# Side-chain swaps in a nanobody against a DUF7768 domain-containing protein

The target is a bacterial DUF7768 domain-containing protein.

Target sequence: MRKKVFICSPFRGDMEGNVRKAAAYSRMAVEEGHLPIAPHLLFPQFLNEGIEEERRLGIAMGMELLKGCDEVWVFGEATEGMAAEIAYATEQGKEIIFK

Starting nanobody, numbered sequentially rather than by an antibody scheme: EVQLVESGGGLVQPGGSLRLSCAASGRTYRILLMAWYRQAPGKGRELVAGIVLDGFTYYADSVKGRFTISRDNAKNTLYLQMNSLRPEDTAVYYCAARAVPRTVKTISVESLVYYWGQGTLVTVSS

Predicted complex (target, then binder):
């Protein structure tokens, strides 16, 4: 089975730009033969970041996906949300790779 | 440096409840995650529950539905509400924090520092 790779990257701020970057990071994982998991490409399709309850749900679902991954790939300078993901990944014993 | 001080341990009968507290201090570090661990006599230290900076909580399977972790950001205090306690919950409970210095912009595994409290004893016995 393919290694599942969580794509840890910025989202808030320049959302359109960060989504394009997340897609590129995901492609990199595919080219290395892995299965990318990129919540920033998925959750905005049906969750509204401007609604606090939906933002919290997206964070929780993202952490659940992270727990199911084999590795975490970190891109760019860590935001507060990325830092939380990195800390949780470490607690869950995930291999963390900074790209 | 982060300092963690636990309180609230004690002796309780099976089925009873306790609330543990952990006061956190330290201004030069950003705390990313706090957790409770426990260590029973002759056993290794095991995760009980954790809470990350953005409020996401997680639990060991053995305590799900019985224990609730929470954090009061204004008081910088971590709590563990323990309900329906069982003799097998008897352990020393430790507060832990994963933190980085506030001056660090690029977070790595090496920049994460893990801090422990001194522990508080919980005994569940008739």
């Amino acid at each position: 089975m393919r290694k599942k790779v969580f794509i840890c990257s910025p989202f808030r701020g320049d959302m359109e730009g960060n989504v394009r970057k997340a897609a590129a990071y995901s492609r990199m994982a595919v080219e290395e033969g892995h299965l990318p998991i990129a919540p920033h490409l998925l959750f905005p399709q049906f969750l509204n970041e401007g609604i606090e309850e939906e933002r919290r749900l997206g964070i929780a679902m993202g952490m659940e996906l992270l727990k199911g991954c084999d590795e975490v790939w970190v891109f760019g300078e860590a935001t507060e949300g990325m830092a939380a993901e990195i800390a949780y990944a470490t607690e869950q014993g995930k291999e963390i790779i900074f790209k | 440096e982060v300092q963690l001080v636990e309180s609230g341990g004690g002796l309780v009968q099976p089925g009873g409840s306790l609330r543990l507290s952990c006061a956190a201090s330290g201004r030069t570090y950003r705390i990313l995650l706090m957790a409770w661990y426990r260590q029973a006599p002759g056993k290794g230290r095991e995760l009980v529950a954790g809470i990350v900076l953005d409020g996401f909580t997680y639990y060991a399977d053995s305590v799900k539905g019985r224990f609730t972790i929470s954090r009061d950001n204004a008081k910088n205090t971590l709590y563990l509400q323990m309900n329906s306690l069982r003799p097998e919950d008897t352990a020393v409970y430790y507060c832990a924090a994963r933190a980085v210095p506030r001056t660090v912009k690029t977070i790595s595994v090496e920049s994460l520092v893990y801090y422990w409290g001194q522990g508080t004893l919980v005994t569940v016995s008739s």

Every structure and binding outcome here is computed, not measured.

## Step 1: leucine 33 to isoleucine

The binder's Leu33 sits in CDR1, the first binding loop. The starting design has no reliable pose, so its contacts are unknown. After the swap, the modelled interface is plausibly as stable as before. The pose remains uncertain, and the parent sequence, meaning the best design so far, is unchanged.

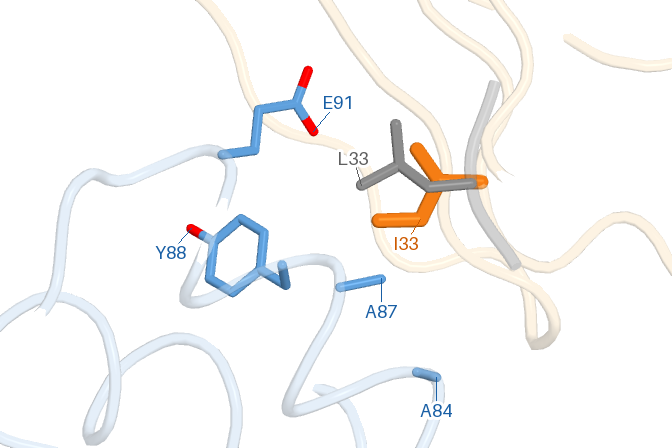
Leucine 33 (gray) to isoleucine (orange), with target Ala84, Ala87, Tyr88 and Glu91 (blue). Only one of the repeated predictions is pictured each time, with dashes for its possible hydrogen bonds; the discussion ignores those that don't recur across predictions.

## Step 2: tyrosine 58 to proline

The binder's Tyr58, in CDR2, likewise has no assignable partners. With proline, the predicted complex weakens, so tyrosine stays. No dependable pose explains this, though proline may distort the backbone.

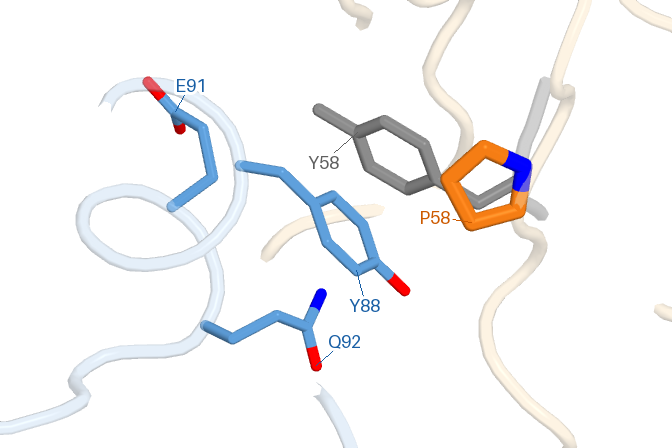
Tyrosine 58 to proline, with target Tyr88, Glu91 and Gln92.

## Step 3: aspartate 54 to asparagine

Asp54 places a negative charge in CDR2, with its contacts unresolved. The asparagine variant is predicted to perform far better than the parent sequence, and replaces it. A defined pose appears, with Asn54 against target Ile59 and Ala84. A neutral amide of similar size is probably easier to bury beside these nonpolar residues.

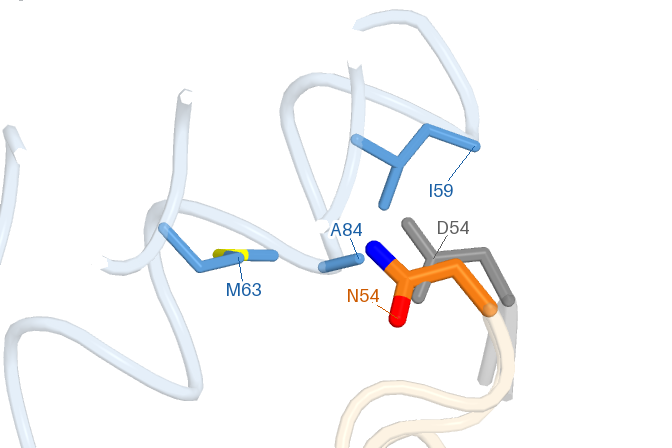
Aspartate 54 to asparagine, with target Ile59, Met63 and Ala84.

## Step 4: tyrosine 58 to tryptophan

The binder's Tyr58 now rests against target Tyr88. For tryptophan, the model indicates impaired binding, and tyrosine stays. The larger ring touches target Glu91 as well as Tyr88, but may fit the space less well.

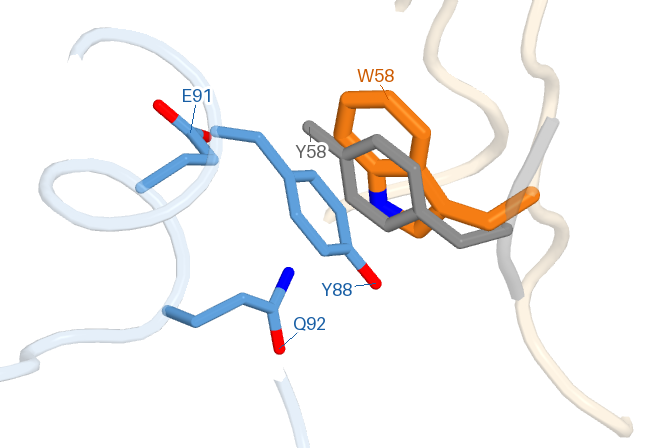
Tyrosine 58 to tryptophan, with target Tyr88, Glu91 and Gln92.

## Step 5: leucine 53 to isoleucine

Leu53, in CDR2, lies against target Glu80. The swap is predicted to be affinity-enhancing and is carried forward. Ile53 meets target Ala84 instead, while the binder's Val52 gains contact with target Met63. Branching nearer the backbone may settle the loop onto a more hydrophobic surface.

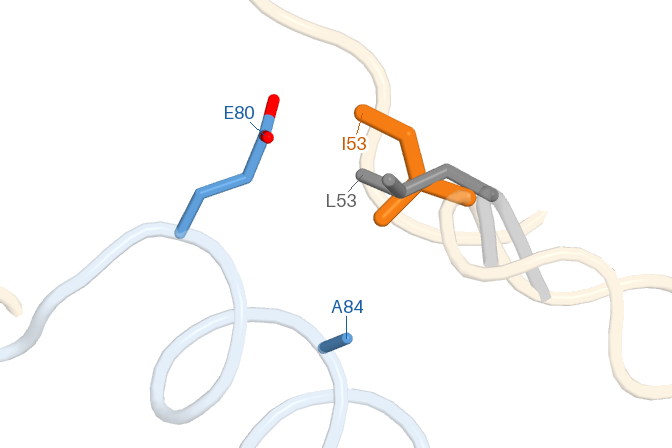
Leucine 53 to isoleucine, with target Glu80 and Ala84.

## Step 6: threonine 106 to asparagine

Thr106, in CDR3, grazes target Glu77. With asparagine, the modelled interface is plausibly far less stable, so threonine stays. Asn106 brushes target Lys67, binder Val52 leaves target Met63, and binder Arg98 loses its salt bridge to target Glu91. These scattered changes suggest that the whole binder shifts.

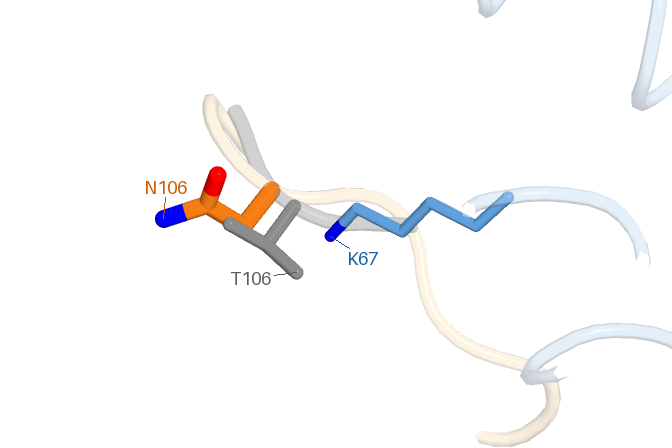
Threonine 106 to asparagine, with target Lys67 and the old binder overlaid on the new pose.

## Step 7: tyrosine 58 to methionine

This swap puts a flexible chain in place of the CDR2 ring that touches target Tyr88. As a result, the predicted complex weakens, and the swap is dropped. Met58 still reaches Tyr88, but binder Val52 loses target Met63. A rigid ring may support the loop better.

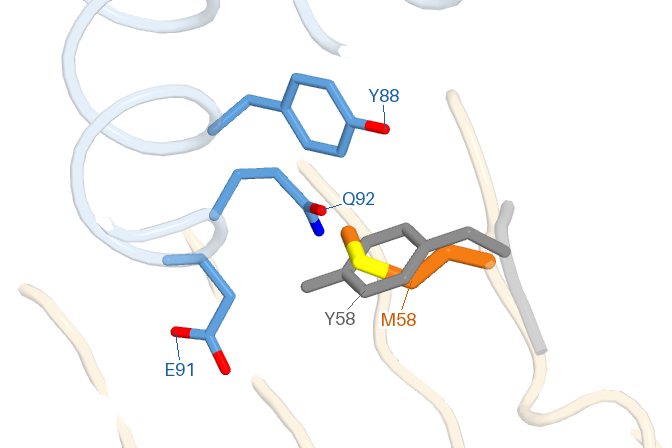
Tyrosine 58 to methionine, with target Tyr88, Glu91 and Gln92.

## Step 8: leucine 112 to tryptophan

Leu112, in CDR3, lightly touches target Ile86, Ala87 and Thr90. The variant is predicted to perform worse than the parent sequence, which stands. Trp112 presses on all three, but binder Val52 and Val109 lose target Met63 and Ile96, respectively. Its bulk may push other parts of the interface apart.

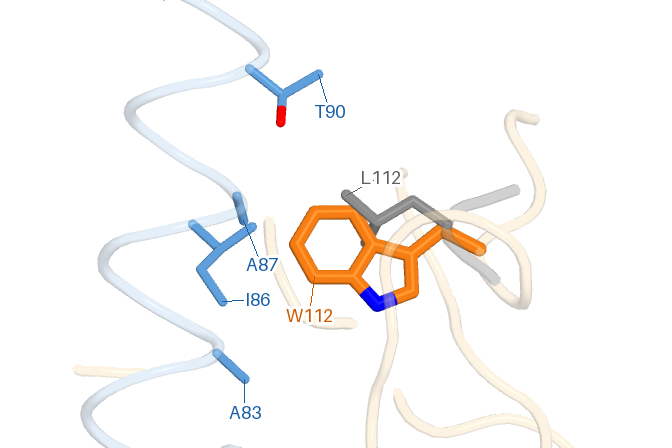
Leucine 112 to tryptophan, with target Ala83, Ile86, Ala87 and Thr90.

## Step 9: tyrosine 114 to arginine

Tyr114, in CDR3, makes no consistent target contact. The model indicates improved binding for arginine, which joins the parent sequence. Arg114 forms a salt bridge with target Glu91, and binder Leu112 settles against target Ile86. A second positive charge near Glu91, alongside the binder's Arg98, probably helps anchor CDR3.

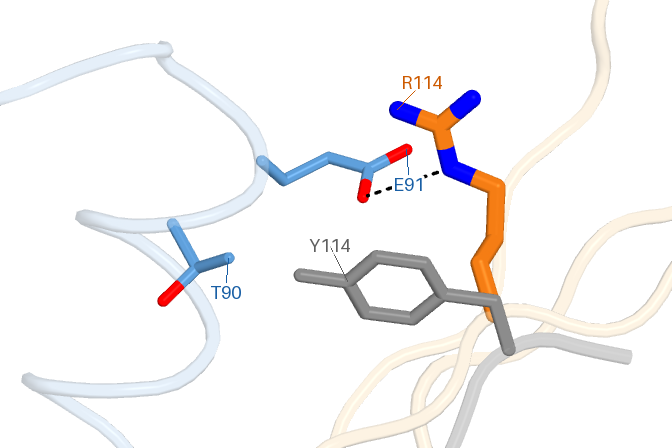
Tyrosine 114 to arginine, with target Thr90 and Glu91.

## Step 10: valine 52 to tryptophan

Val52, in CDR2, nestles among target Met63, Ala84 and Tyr88. The swap is predicted to be strongly affinity-lowering and is discarded. The variant can no longer be placed reliably, presumably because tryptophan overfills a space suited to valine.

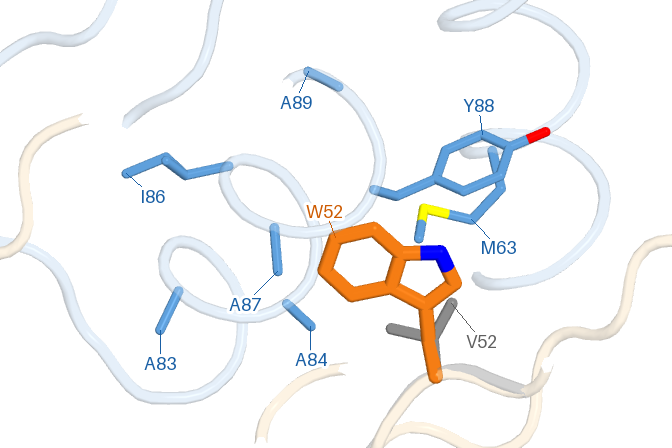
Valine 52 to tryptophan, overlaid on the earlier pose, with target residues including Met63, Ala84 and Tyr88.

## Step 11: arginine 98 to lysine

Arg98, in CDR3, pairs with target Glu91. After the swap, the modelled interface is plausibly as stable as before, and arginine stays. Lys98 keeps the salt bridge, lies against target Thr90 and Glu91, and hydrogen-bonds to Thr90. Binder Arg30 also gains a salt bridge to target Glu80. The extra contacts bring no clear benefit, suggesting that positive charge is the main requirement.

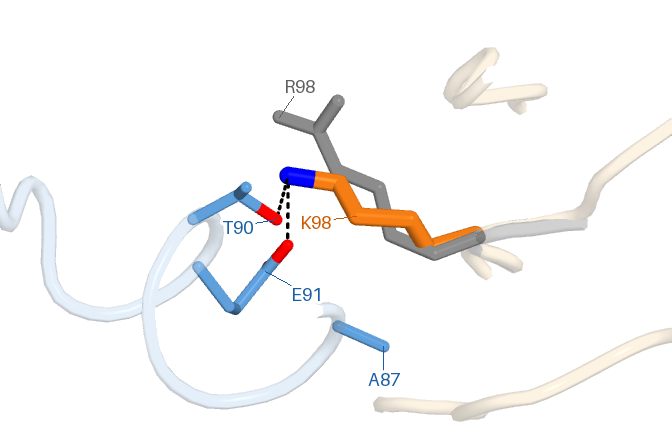
Arginine 98 to lysine, with target Ala87, Thr90 and Glu91.

## Step 12: leucine 112 to methionine

The binder's Leu112 now sits against target Ile86, Ala87 and Thr90. With methionine, the predicted complex holds about as well as before, and leucine stays. Met112 retains Ile86 and Ala87, so a medium-sized hydrophobic side chain seems sufficient.

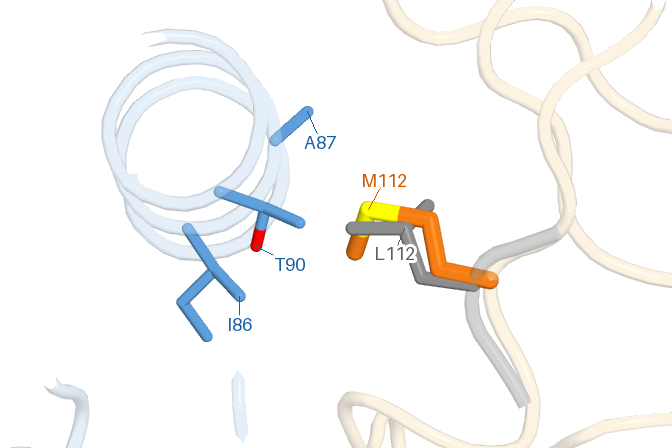
Leucine 112 to methionine, with target Ile86, Ala87 and Thr90.

## Step 13: asparagine 54 to isoleucine

The binder's Asn54 contacts target Ile59 and Ala84. The variant is predicted to perform far worse than the parent sequence and is set aside. Ile54 keeps both partners and adds target Glu80, but binder Val52 and Ile53 lose target Met63 and Ala84, respectively. Taken with aspartate, this suggests a preference for a neutral, polar side chain that does not crowd its neighbours.

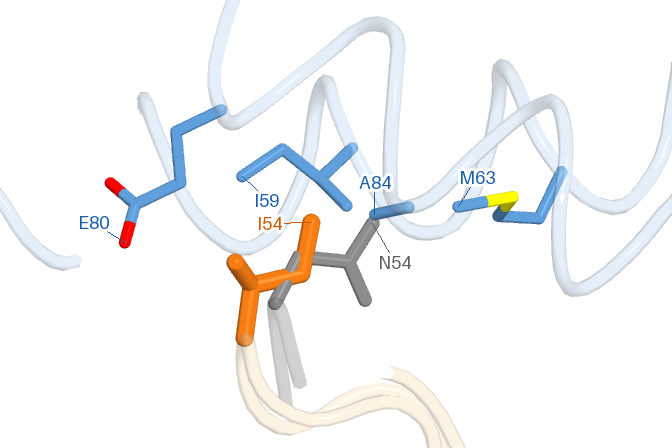
Asparagine 54 to isoleucine, with target Ile59, Met63, Glu80 and Ala84.

## Step 14: serine 108 to phenylalanine

Ser108, in CDR3, just reaches target Phe98. The model indicates severely impaired binding for phenylalanine, so serine stays. The new ring lies against Phe98, while binder Val52 loses target Met63. Accommodating the ring may tilt the binder.

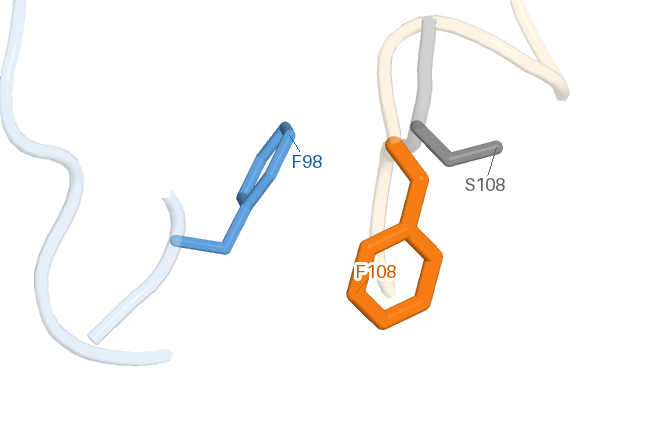
Serine 108 to phenylalanine, with target Phe98.

## Step 15: tyrosine 58 to leucine

Here an aliphatic side chain replaces the CDR2 ring beside target Tyr88. The swap is predicted to be affinity-lowering and is not kept. Leu58 still touches Tyr88 and binder Arg98 gains target Thr90, but binder Leu33 loses Tyr88. Since proline, tryptophan and methionine also fall short, tyrosine's particular size and shape probably matter.

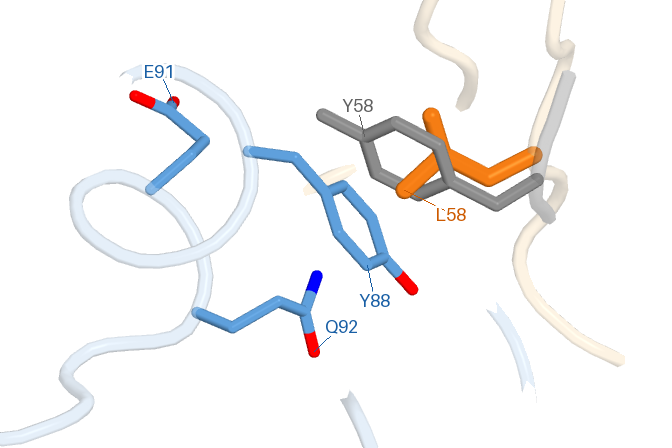
Tyrosine 58 to leucine, with target Tyr88, Glu91 and Gln92.

## Step 16: valine 109 to tyrosine

Val109, in CDR3, rests on Ile96 in a target strand. With tyrosine, the modelled interface is plausibly far less stable, and valine stays. Tyr109 hydrogen-bonds to the Ile96 backbone, but binder Val52 and Leu112 lose target Met63 and Ile86, respectively. The new bond apparently cannot repay the disturbed packing.

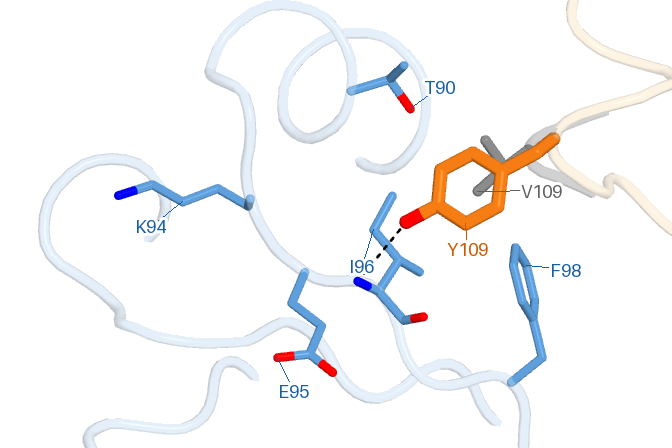
Valine 109 to tyrosine, with target residues including Thr90, Ile96 and Phe98.

## What the target wants from a binder

The best design carries leucine 53 to isoleucine, aspartate 54 to asparagine and tyrosine 114 to arginine. It is predicted to bind far better than the start, with a confidently modelled interface.

Final sequence: EVQLVESGGGLVQPGGSLRLSCAASGRTYRILLMAWYRQAPGKGRELVAGIVINGFTYYADSVKGRFTISRDNAKNTLYLQMNSLRPEDTAVYYCAARAVPRTVKTISVESLVRYWGQGTLVTVSS

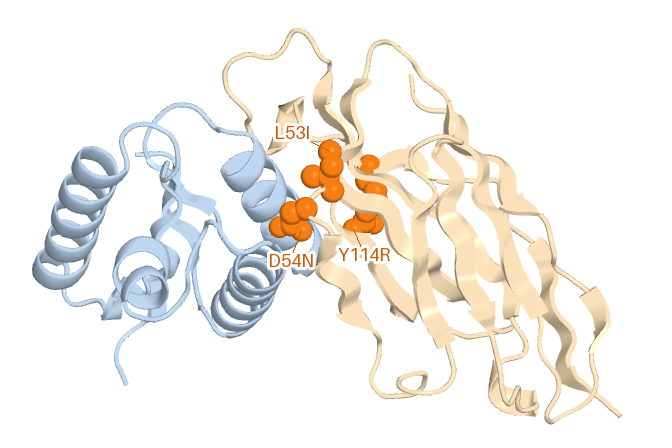
The final complex, with the target pale blue, the binder pale orange and the changed side chains as orange spheres.

The predictions favor close, mostly hydrophobic packing on the target's helices. Binder Leu32 and Leu33 together cover target Ala83, Ala87 and Tyr88, while binder Val52, Phe56 and Tyr58 also gather around Tyr88. Among the CDR2 residues tried, the preferences are compact valine at 52, isoleucine at 53, neutral asparagine at 54 and tyrosine at 58. In CDR3, Ile107 and Leu112 meet target Ile86, and Val109 reaches target Ile96. Methionine serves about equally at 112.

They also favor polar partners for target Glu91: a hydrogen bond from the binder's framework Tyr37, and salt bridges from arginine or lysine at 98 and arginine at 114.

The predictions disfavor aspartate or isoleucine at binder position 54, asparagine at 106, and large aromatic residues at 52, 108, 109 and 112. A new local contact often comes with losses elsewhere, so each swap is best judged across the whole interface.